Q: The target is an RNA polymerase sigma factor from Actinomycetes, possibly just one domain of it. The binder is a nanobody of 126 residues. These are the starting sequences.
Target: MAEAVQPEETGGAWALVKAAQEGDMVAFGDLFDRYYDVVFRYVLFRTGDRTLAEDLTQETFVRALRRISSVSYQGRDIGAWFVTIARNLIFDHVKSSRYRLEQTTSEIIELSPSTGGPEQEVLDGATNDELLRCVGKLNPDQQECIQLRFLQGMSVAETAEIMDRNEGAVKALQHRAVRRLAQLLPEGLR
Starting binder: QVQLVESGGGLVQAGGSLRLSCAASGRIFRYFNAGWFRQAPGKEREIVGAISYDDEETYYADSVRGRVTISRDYAQNTVYLQMNSLKPEDTAVYYCAARPRSDGGVRVGAKKYNYWGQGTQVTVSS

Computed backbone of the complex, before any changes:
């Protein structure tokens, strides 16, 4: 017996998934419209390259369409599944010989909070630019964990799925990331 | 594309210190393991040390152990090699190298690294 599901934010989304699995392309278009920004902000934060982020976000949904028949509800928002696909595409891109072309991305942290995470999450941090600058000093696993958990509001379970780690590992990583941020934040967010 | 540019080399007296920098183009570099190698005239390129993408694993060659430290600055997209107590035998061209995290942890063989900088000369005088 599959576990019962009680997600207020995912009920409508999984109805769209079921319709898309049955061939309803309008339903898939609705999923695309709903989740594009979530995926795009994730990829942009991870890569620091707007053009690459647009390309990988589009490829994410192309792959999602081809694989939608295989996804099933596991108690988590479908957005975690889209982000998982995007994460895999980022790593595929890192290994590509096409990445030999020069790219400048040193200003990713300064692109703005609207491209790097949910605005309501930034309110808890007070000075948005200082928080994002400190996040940029974390190692990449810590940065990803902070983005998923606090900037995009993913649950521990969703974060674990996306990062391919168990929940205990996510909690430990989160603790180290938050502790590191606390050490860095004396500069402006105490 | 990951491009690597080394800097910080130069002439230094024995016993002195230098810090080499490896600046990378492209934020994707933070998902790469990094290594520092060196090549003296007439010798094969040899590892000096390596650091994992998440800075939790480091390796140092026995010839430099205790005298060098590798570190990363993710915000500046840069890897550093701090060298202390320099000896004339440390004279070489020093290269920064990178390999994707997906291939496992740090590696010591130069052929395992996919991306290379142009090198910076370090000369240690007696």
């Amino acid at each position: 017996m599959a576990e019962a599901v009680q997600p207020e934010e995912t009920g409508g989304a999984w109805a769209l998934v079921k319709a898309a699995q049955e061939g309803d392309m309008v339903a898939f278009g609705d999923l695309f419209d709903r989740y594009y920004d979530v995926v795009f902000r994730y990829v942009l934060f991870r890569t620091g390259d707007r053009t690459l982020a647009e390309d990988l976000t589009q490829e994410t949904f192309v792959r999602a369409l081809r694989r939608i028949s295989s996804v099933s509800y596991q108690g988590r928002d479908i957005g975690a599944w889209f982000v998982t696909i995007a994460r895999n595409l980022i790593f595929d891109h890192v290994k590509s010989s096409r990445y030999r072309l020069e790219q400048t991305t040193s200003e990713i942290i300064e692109l703005s909070p609207s491209t790097g995470g949910p605005e309501q999450e930034v309110l808890d941090g007070a000075t948005n630019d200082e928080l994002l600058r400190c996040v940029g000093k974390l190692n990449p696993d810590q940065q990803e964990c902070i983005q998923l958990r606090f900037l995009q509001g993913m649950s521990v379970a969703e974060t674990a799925e996306i990062m391919d780690r168990n929940e205990g590992a996510v909690k430990a990583l989160q603790h180290r990331a938050v502790r590191r941020l606390a050490q860095l934040l004396p500069e402006g967010l105490r | 594309q990951v491009q690597l540019v080394e800097s910080g080399g130069g002439l230094v007296q024995a016993g002195g210190s230098l810090r080499l920098s490896c600046a990378a183009s492209g934020r994707i570099f933070r998902y790469f393991n990094a290594g520092w190698f060196r090549q003296a005239p007439g010798k094969e390129r040899e590892i000096v040390g390596a650091i994992s993408y998440d800075d939790e694993e480091t390796y140092y060659a026995d010839s430099v152990r205790g005298r060098v430290t590798i570190s990363r600055d993710y915000a500046q997209n840069t890897v550093y090699l701090q060298m202390n107590s320099l000896k004339p035998e440390d004279t070489a061209v020093y290269y920064c190298a990178a390999r994707p995290r997906s291939d496992g942890g740090v590696r010591v063989g130069a052929k395992k690294y996919n991306y290379w900088g142009q090198g910076t000369q370090v000369t240690v005088s007696s």
What kind of protein is the target, and where does the binder sit on it?

A: Sigma factors direct RNA polymerase to promoters. The site is mostly helical. One stretch holds F45, R46 and T47, with G48 in the loop after it. A second helix offers R87, I90, F91, V94, R98 and L101, a greasy strip edged with arginines. A third region runs from G136 through the L138-N139 loop to P140, D141 and Q143. In the starting model, the binder's CDR1 lies over T47, R46, V94 and P140, its CDR2 reaches P140 and D141, and its CDR3 leans on F91 and V94. Both the structures and the outcomes discussed here are computed at the interface, not measured, so whether any of these designs really binds is unknown.

Q: Take I28 in CDR1, which packs on the target's T47, V94 and Y99. Does I28T help or hurt?

A: It hurts, by a large predicted margin, so the starting design remains the incumbent. Isoleucine gives this spot a purely greasy side chain. Threonine is of similar size but carries a hydroxyl, and the model finds no dependable placement for it. A likely reason is that a polar group is poorly suited to a patch built around V94 and Y99.

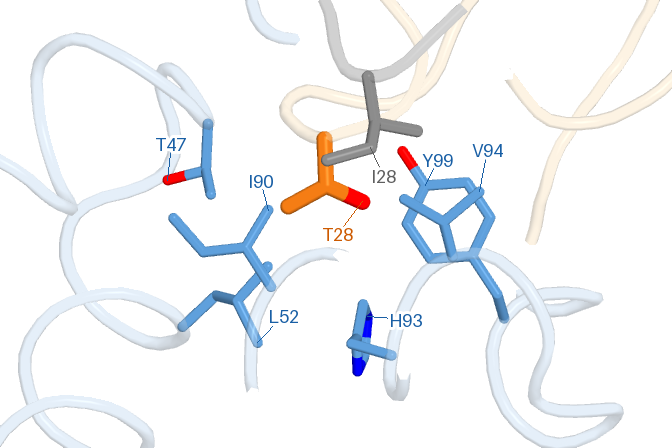
I28T laid onto the earlier design's pose, with the old side chain in gray, the new one in orange and target residues including T47, V94 and Y99 in blue. Each close-up shows one of several predicted models, with close polar atoms joined by dashes; the text follows the consensus of the predictions, so the two can differ.

Q: Next door is R27, also in CDR1, resting on the target's T47 and G48. Say we engineered R27H into the binder. Gain, loss, or no real change in binding?

A: No real change is predicted, and the incumbent stays. Histidine still rests on T47 and G48, which probably explains the tie. Elsewhere, the binder's P100 loses its packing on the target's V94, apparently at little cost.

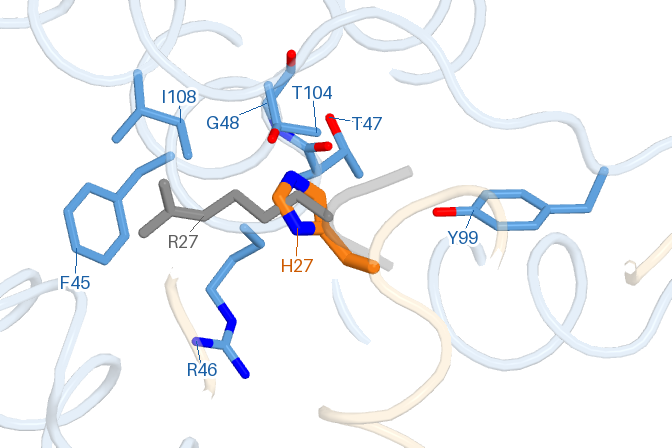
R27H beside the target's F45, R46, T47 and G48.

Q: Same position, a larger aromatic ring. Assess whether the R27Y variant is likely to gain or lose affinity for the target.

A: Likely to lose affinity, and the predicted drop is large. The incumbent is unchanged. Arginine's contacts with T47 and G48 have no reliable replacement, because the tyrosine cannot be placed with confidence. Tyrosine is bulkier than histidine and lacks arginine's charge, so it may simply fit this corner less well.

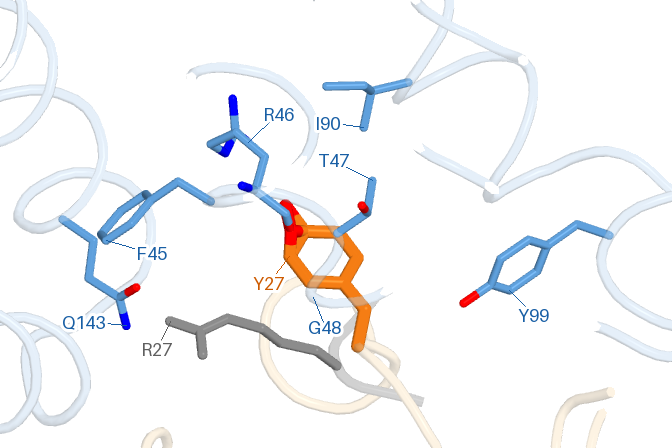
R27Y near the target's T47, G48, Y99 and Q143.

Q: Now three mutations at once: R30L in CDR1, with R99A and N114S in CDR3. R30 packs on the target's P140 and hydrogen-bonds to Q143, while R99 and N114 have no steady target contact. Does the combination strengthen how the binder holds onto the target?

A: Yes, it strengthens predicted binding by a large margin, and this variant becomes the incumbent. L30 keeps the packing on P140 but gives up the hydrogen bond to Q143. A99 and S114 make no steady contact, just like the residues they replace. Leucine is a natural partner for proline, but the contacts don't explain so large a gain, and nothing here separates the three mutations.

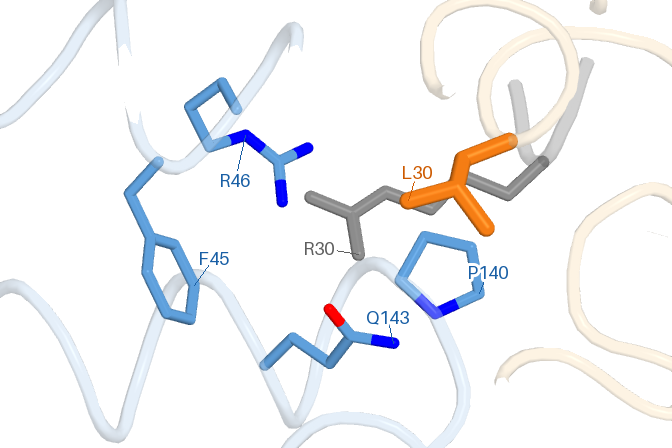
R30L, one of the three mutations, near the target's R46, P140 and Q143.

Q: With that incumbent, look at R101 in CDR3. It packs on the target's F91, forms a salt bridge with D141, and sits near the like-charged R87. Would you expect R101T to help this binder engage the target?

A: No, it should hinder engagement, with a plain predicted loss. The incumbent holds. T101 has no steady contact with the target, so both the packing and the salt bridge disappear. Threonine is short and uncharged, which probably outweighs any relief from moving a positive charge away from R87.

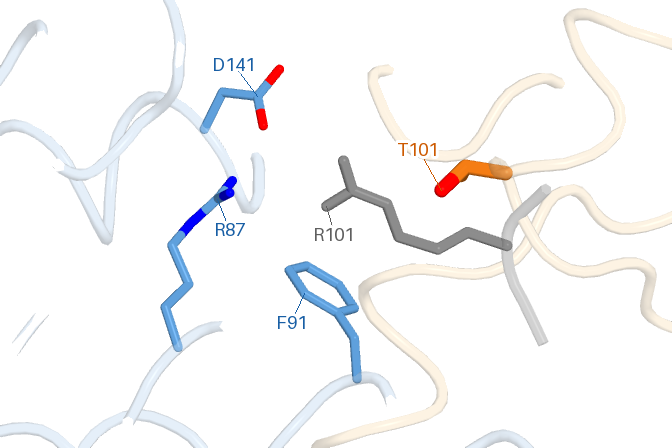
R101T near the target's R87, F91 and D141.

Q: D54 in CDR2 packs on the target's N139 and lies close to D141, another acid. Does D54E help or hurt?

A: It hurts, and the predicted loss is large, so the incumbent stays. Glutamate keeps the negative charge and adds length, and the model cannot settle where it goes. Crowding a longer acid in beside D141 is a plausible cause.

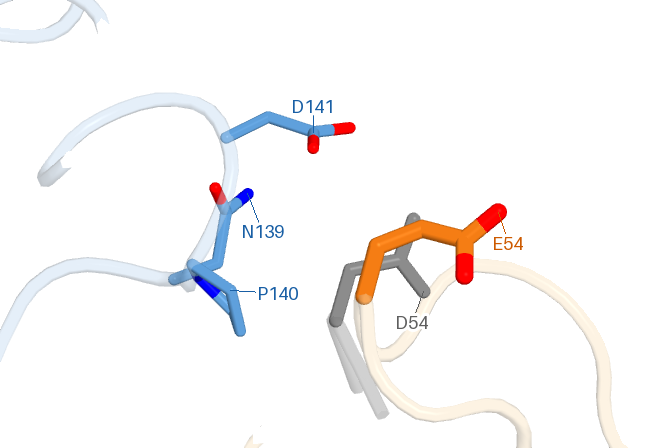
D54E near the target's N139, P140 and D141.

Q: Y53, also in CDR2, packs on the target's P140 and D141 and hydrogen-bonds to D141. Say we engineered Y53F into the binder. Gain, loss, or no real change in binding?

A: Loss, and a large one by prediction. The incumbent is kept. Phenylalanine preserves the ring and its packing on both P140 and D141. What goes is the hydroxyl, and with it the hydrogen bond to D141. That bond therefore seems to matter a good deal, since the packing alone does not hold the ranking up.

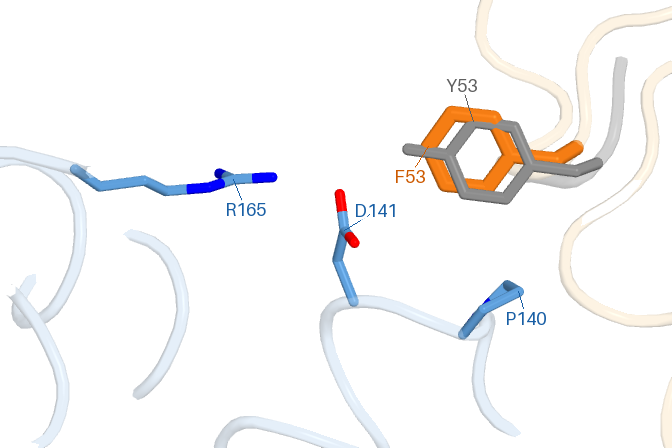
Y53F against the target's P140 and D141.

Q: Back to I28, which in the present incumbent packs on the target's V94. Assess whether the I28G variant is likely to gain or lose affinity for the target.

A: Likely to lose affinity, with a plain predicted drop, and the incumbent stays. Glycine has no side chain to offer, so the contact with V94 vanishes. Together with the threonine result, this suggests the spot wants greasy bulk. The contacts don't show why threonine fares even worse than glycine.

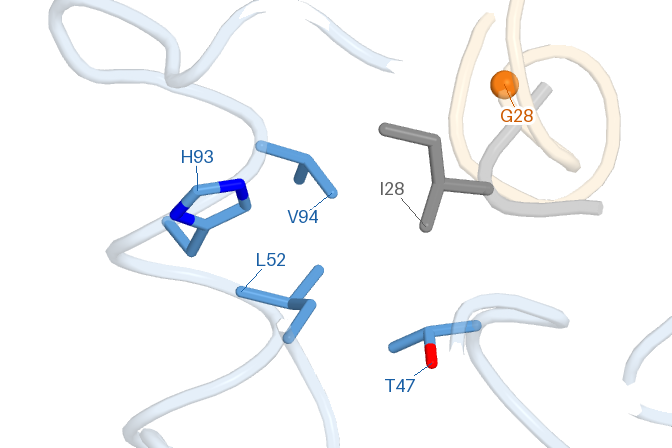
I28G near the target's T47 and V94.

Q: F32, at the end of the same loop, packs on the target's V94 too. Does F32M strengthen how the binder holds onto the target?

A: No, predicted binding gets much weaker, and the incumbent is unchanged. Methionine is also greasy, yet here it only grazes V94. Its thin, flexible chain probably covers the valine less well than a flat, rigid ring does.

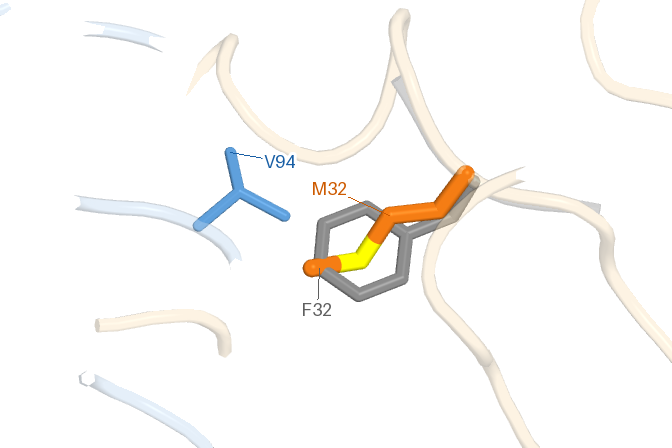
F32M facing the target's V94.

Q: The incumbent has changed since R27Y was first tried. R27 now hydrogen-bonds to Q143 and to the backbone of F45 on the target, as well as packing on T47 and G48. Would you expect R27Y to help this binder engage the target?

A: No, it should hinder engagement, again with a large predicted loss. The incumbent carries on. This time the tyrosine can be placed: it packs on T47 and L101, but both hydrogen bonds and the G48 contact are gone, and the whole binder shifts. The new contact with L101 apparently doesn't repay what arginine supplied.

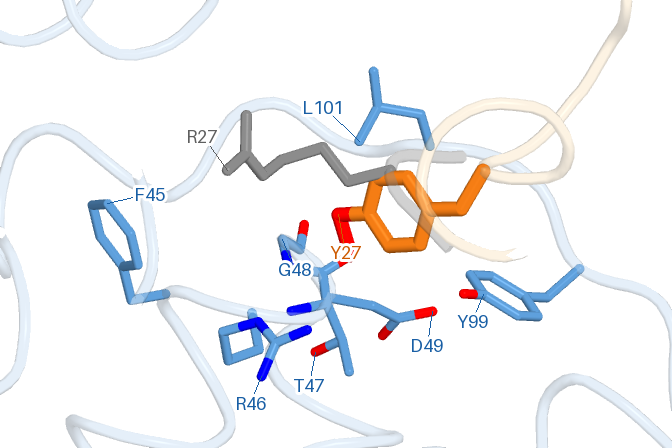
R27Y near the target's F45, T47, G48 and L101.

Q: At Y53, the target's D141 is acidic, so a basic side chain is worth considering. Does Y53R help or hurt?

A: It hurts, by a large predicted margin, and the incumbent remains. Opposite charges might be expected to pair, but the model gives R53 no trustworthy position. Arginine lacks the tyrosine's ring, so the packing on P140 is the likely casualty.

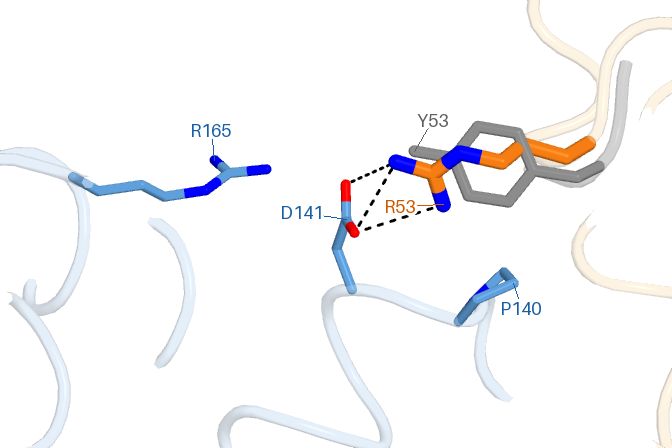
Y53R near the target's P140 and D141.

Q: Another triple: L30R and Y31D in CDR1, plus R101P in CDR3. In the incumbent, Y31 hydrogen-bonds to the target's R46 and packs on R46, I90, F91 and V94. Say we engineered all three into the binder. Gain, loss, or no real change in binding?

A: Loss, and a large one by prediction, so the incumbent stands. R30 trades its packing on P140 for a hydrogen bond to Q143. D31 forms a salt bridge with R46 but drops the packing along the helix. P101 loses F91 and the salt bridge with D141. The new polar contacts seem not to offset the lost packing, though the blame can't be divided among the three.

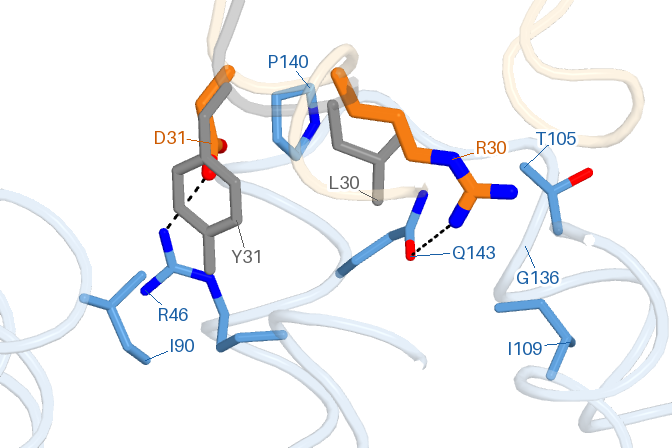
Y31D and L30R near the target's R46, I90, P140 and Q143.

Q: D54 again, still packing on the target's N139 and close to the like-charged D141. Assess whether the D54N variant is likely to gain or lose affinity for the target.

A: Likely to gain affinity: the prediction is plainly better, and this variant is the new incumbent. Asparagine is about the size of aspartate but neutral, and it hydrogen-bonds to D141 where the acid sat beside a matching charge. Easing that repulsion is the probable reason. The gain comes even though the binder's R101 loses its salt bridge with D141 and its E56 now lies near that same acid.

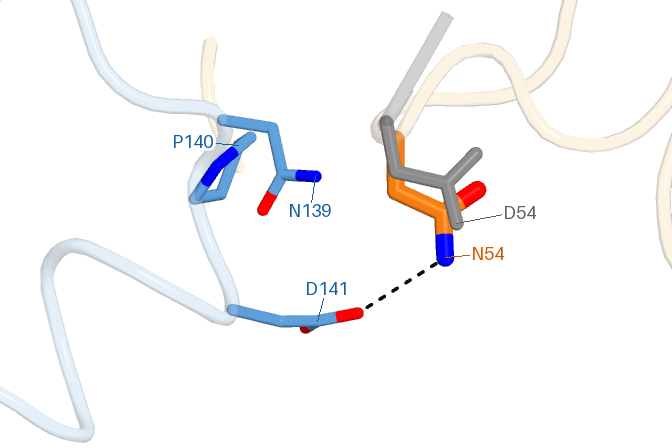
D54N near the target's N139, P140 and D141.

Q: With N54 in place, turn to Y31, which hydrogen-bonds to the target's R46 and packs on R46, I90, F91 and V94. Does Y31I strengthen how the binder holds onto the target?

A: No, predicted binding gets much weaker, and the incumbent stays. Isoleucine still packs on F91 and V94, but it cannot hydrogen-bond to R46, and its contact with I90 goes too. The pose moves: the binder's I28 gains L101, its R27 loses T47, and its R101 ends up near R46, positive beside positive. Losing the polar partner for R46 is the likeliest cause.

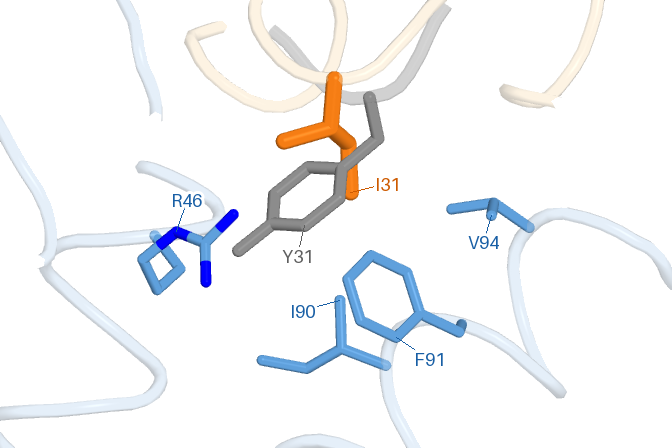
Y31I near the target's R46, I90, F91 and V94.

Q: Three together once more: R27F and L30W in CDR1, with K112D in CDR3, where K112 just brushes the target's R98. Would you expect them to help this binder engage the target?

A: No, they should hinder engagement, with a plain predicted loss, and the incumbent is retained. W30 spreads over R46, P140 and Q143, more than leucine covered. F27, however, only grazes Y99 and L101, having lost both of arginine's hydrogen bonds. D112 touches nothing steadily. The binder shifts, and its Y31 loses the hydrogen bond to R46. Wider packing at position 30 evidently doesn't rescue the set, but the mutations can't be judged singly.

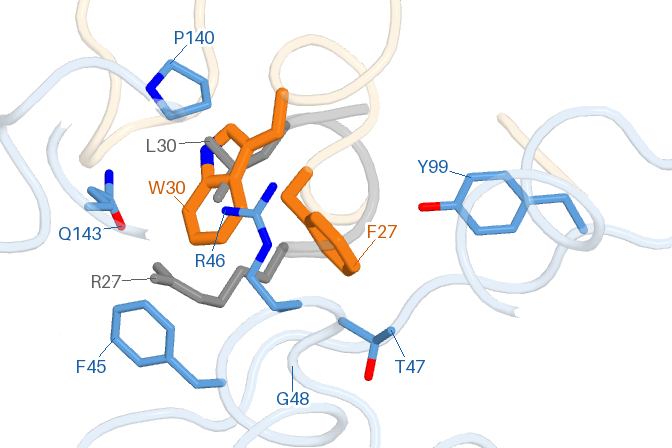
R27F and L30W near the target's T47, Y99, P140 and Q143.

Q: Y53 could also become a small side chain that keeps a hydroxyl. Does Y53T help or hurt?

A: It hurts, with a large predicted loss, and the incumbent stays. T53 only skims P140, and the hydrogen bond to D141 is gone. The binder's R101 regains its salt bridge with D141 but leaves F91. Threonine is probably too small to do tyrosine's job, hydroxyl or not.

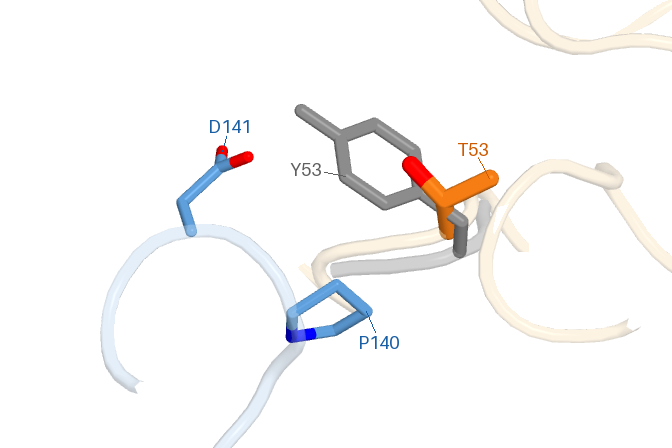
Y53T near the target's P140 and D141.

Q: And a polar, uncharged replacement for Y31? Say we engineered Y31Q into the binder. Gain, loss, or no real change in binding?

A: No real change is predicted, so the incumbent is kept. Glutamine retains the hydrogen bond to R46 and the packing on V94, while losing I90 and F91. The pose shifts, and the binder's I28 picks up a backbone-to-backbone hydrogen bond with T47. Keeping a neutral polar group for R46 may be what preserves the ranking.

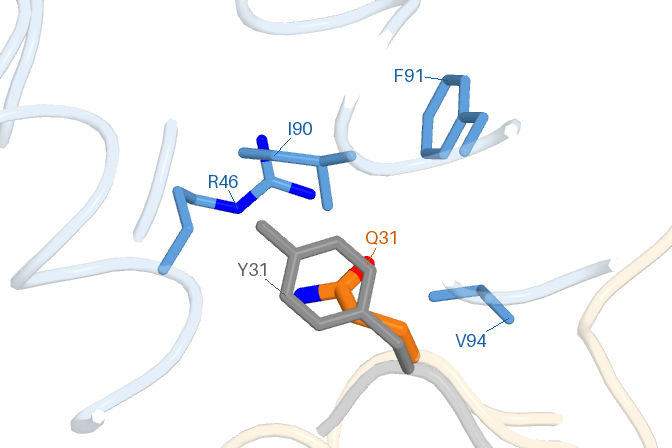
Y31Q near the target's R46, I90, F91 and V94.

Q: One more triple: L30V and Y31F in CDR1, with S114A in CDR3. In the incumbent, S114 packs on and hydrogen-bonds to the target's R98. Assess whether this variant is likely to gain or lose affinity for the target.

A: Likely to lose affinity, and by a large predicted margin. The incumbent stands. None of the three new side chains has a dependable position, so their contacts can't be read. Y31F and S114A each remove a hydroxyl that was bonded to an arginine, which may contribute, but the trio can't be untangled.

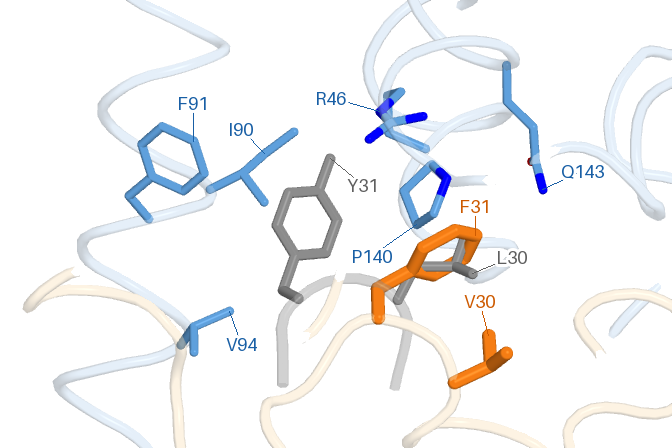
Y31F and L30V laid onto the earlier design's pose, near the target's R46, V94, P140 and Q143.

Q: Which design is best overall, then?

A: The incumbent with R30L, D54N, R99A and N114S, predicted to be far better than the start.
Best design: QVQLVESGGGLVQAGGSLRLSCAASGRIFLYFNAGWFRQAPGKEREIVGAISYNDEETYYADSVRGRVTISRDYAQNTVYLQMNSLKPEDTAVYYCAAAPRSDGGVRVGAKKYSYWGQGTQVTVSS

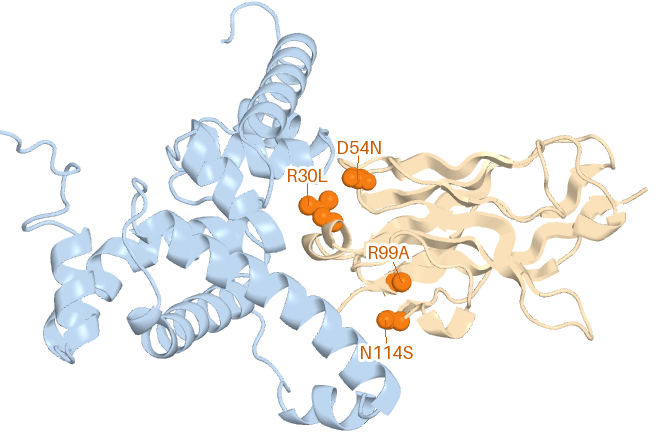
The whole complex, target in pale blue and binder in pale orange, with the side chains that differ from the start as orange spheres.

Q: What does this target want from a binder?

A: The predictions favor a CDR1 that is greasy where it meets the helix and polar where it meets R46. Position 28 wants isoleucine's bulk, not threonine or glycine, and position 32 wants phenylalanine's ring over V94. Position 31 wants a neutral side chain that can hydrogen-bond to R46: tyrosine and glutamine rank alike, while isoleucine fails. Position 27 suits arginine or histidine near T47 and G48, and tyrosine should be avoided. In CDR2, position 53 needs the whole tyrosine, ring for P140 and hydroxyl for D141, since phenylalanine, arginine and threonine all fall far short. Position 54 favors neutral asparagine over either acid beside D141. In CDR3, arginine at 101 is favored over threonine, probably more for its packing on F91 than for a salt bridge the best design does without. Leucine at 30 and serine at 114 belong to the best design, but they were only ever changed in company, so their own worth remains unsettled.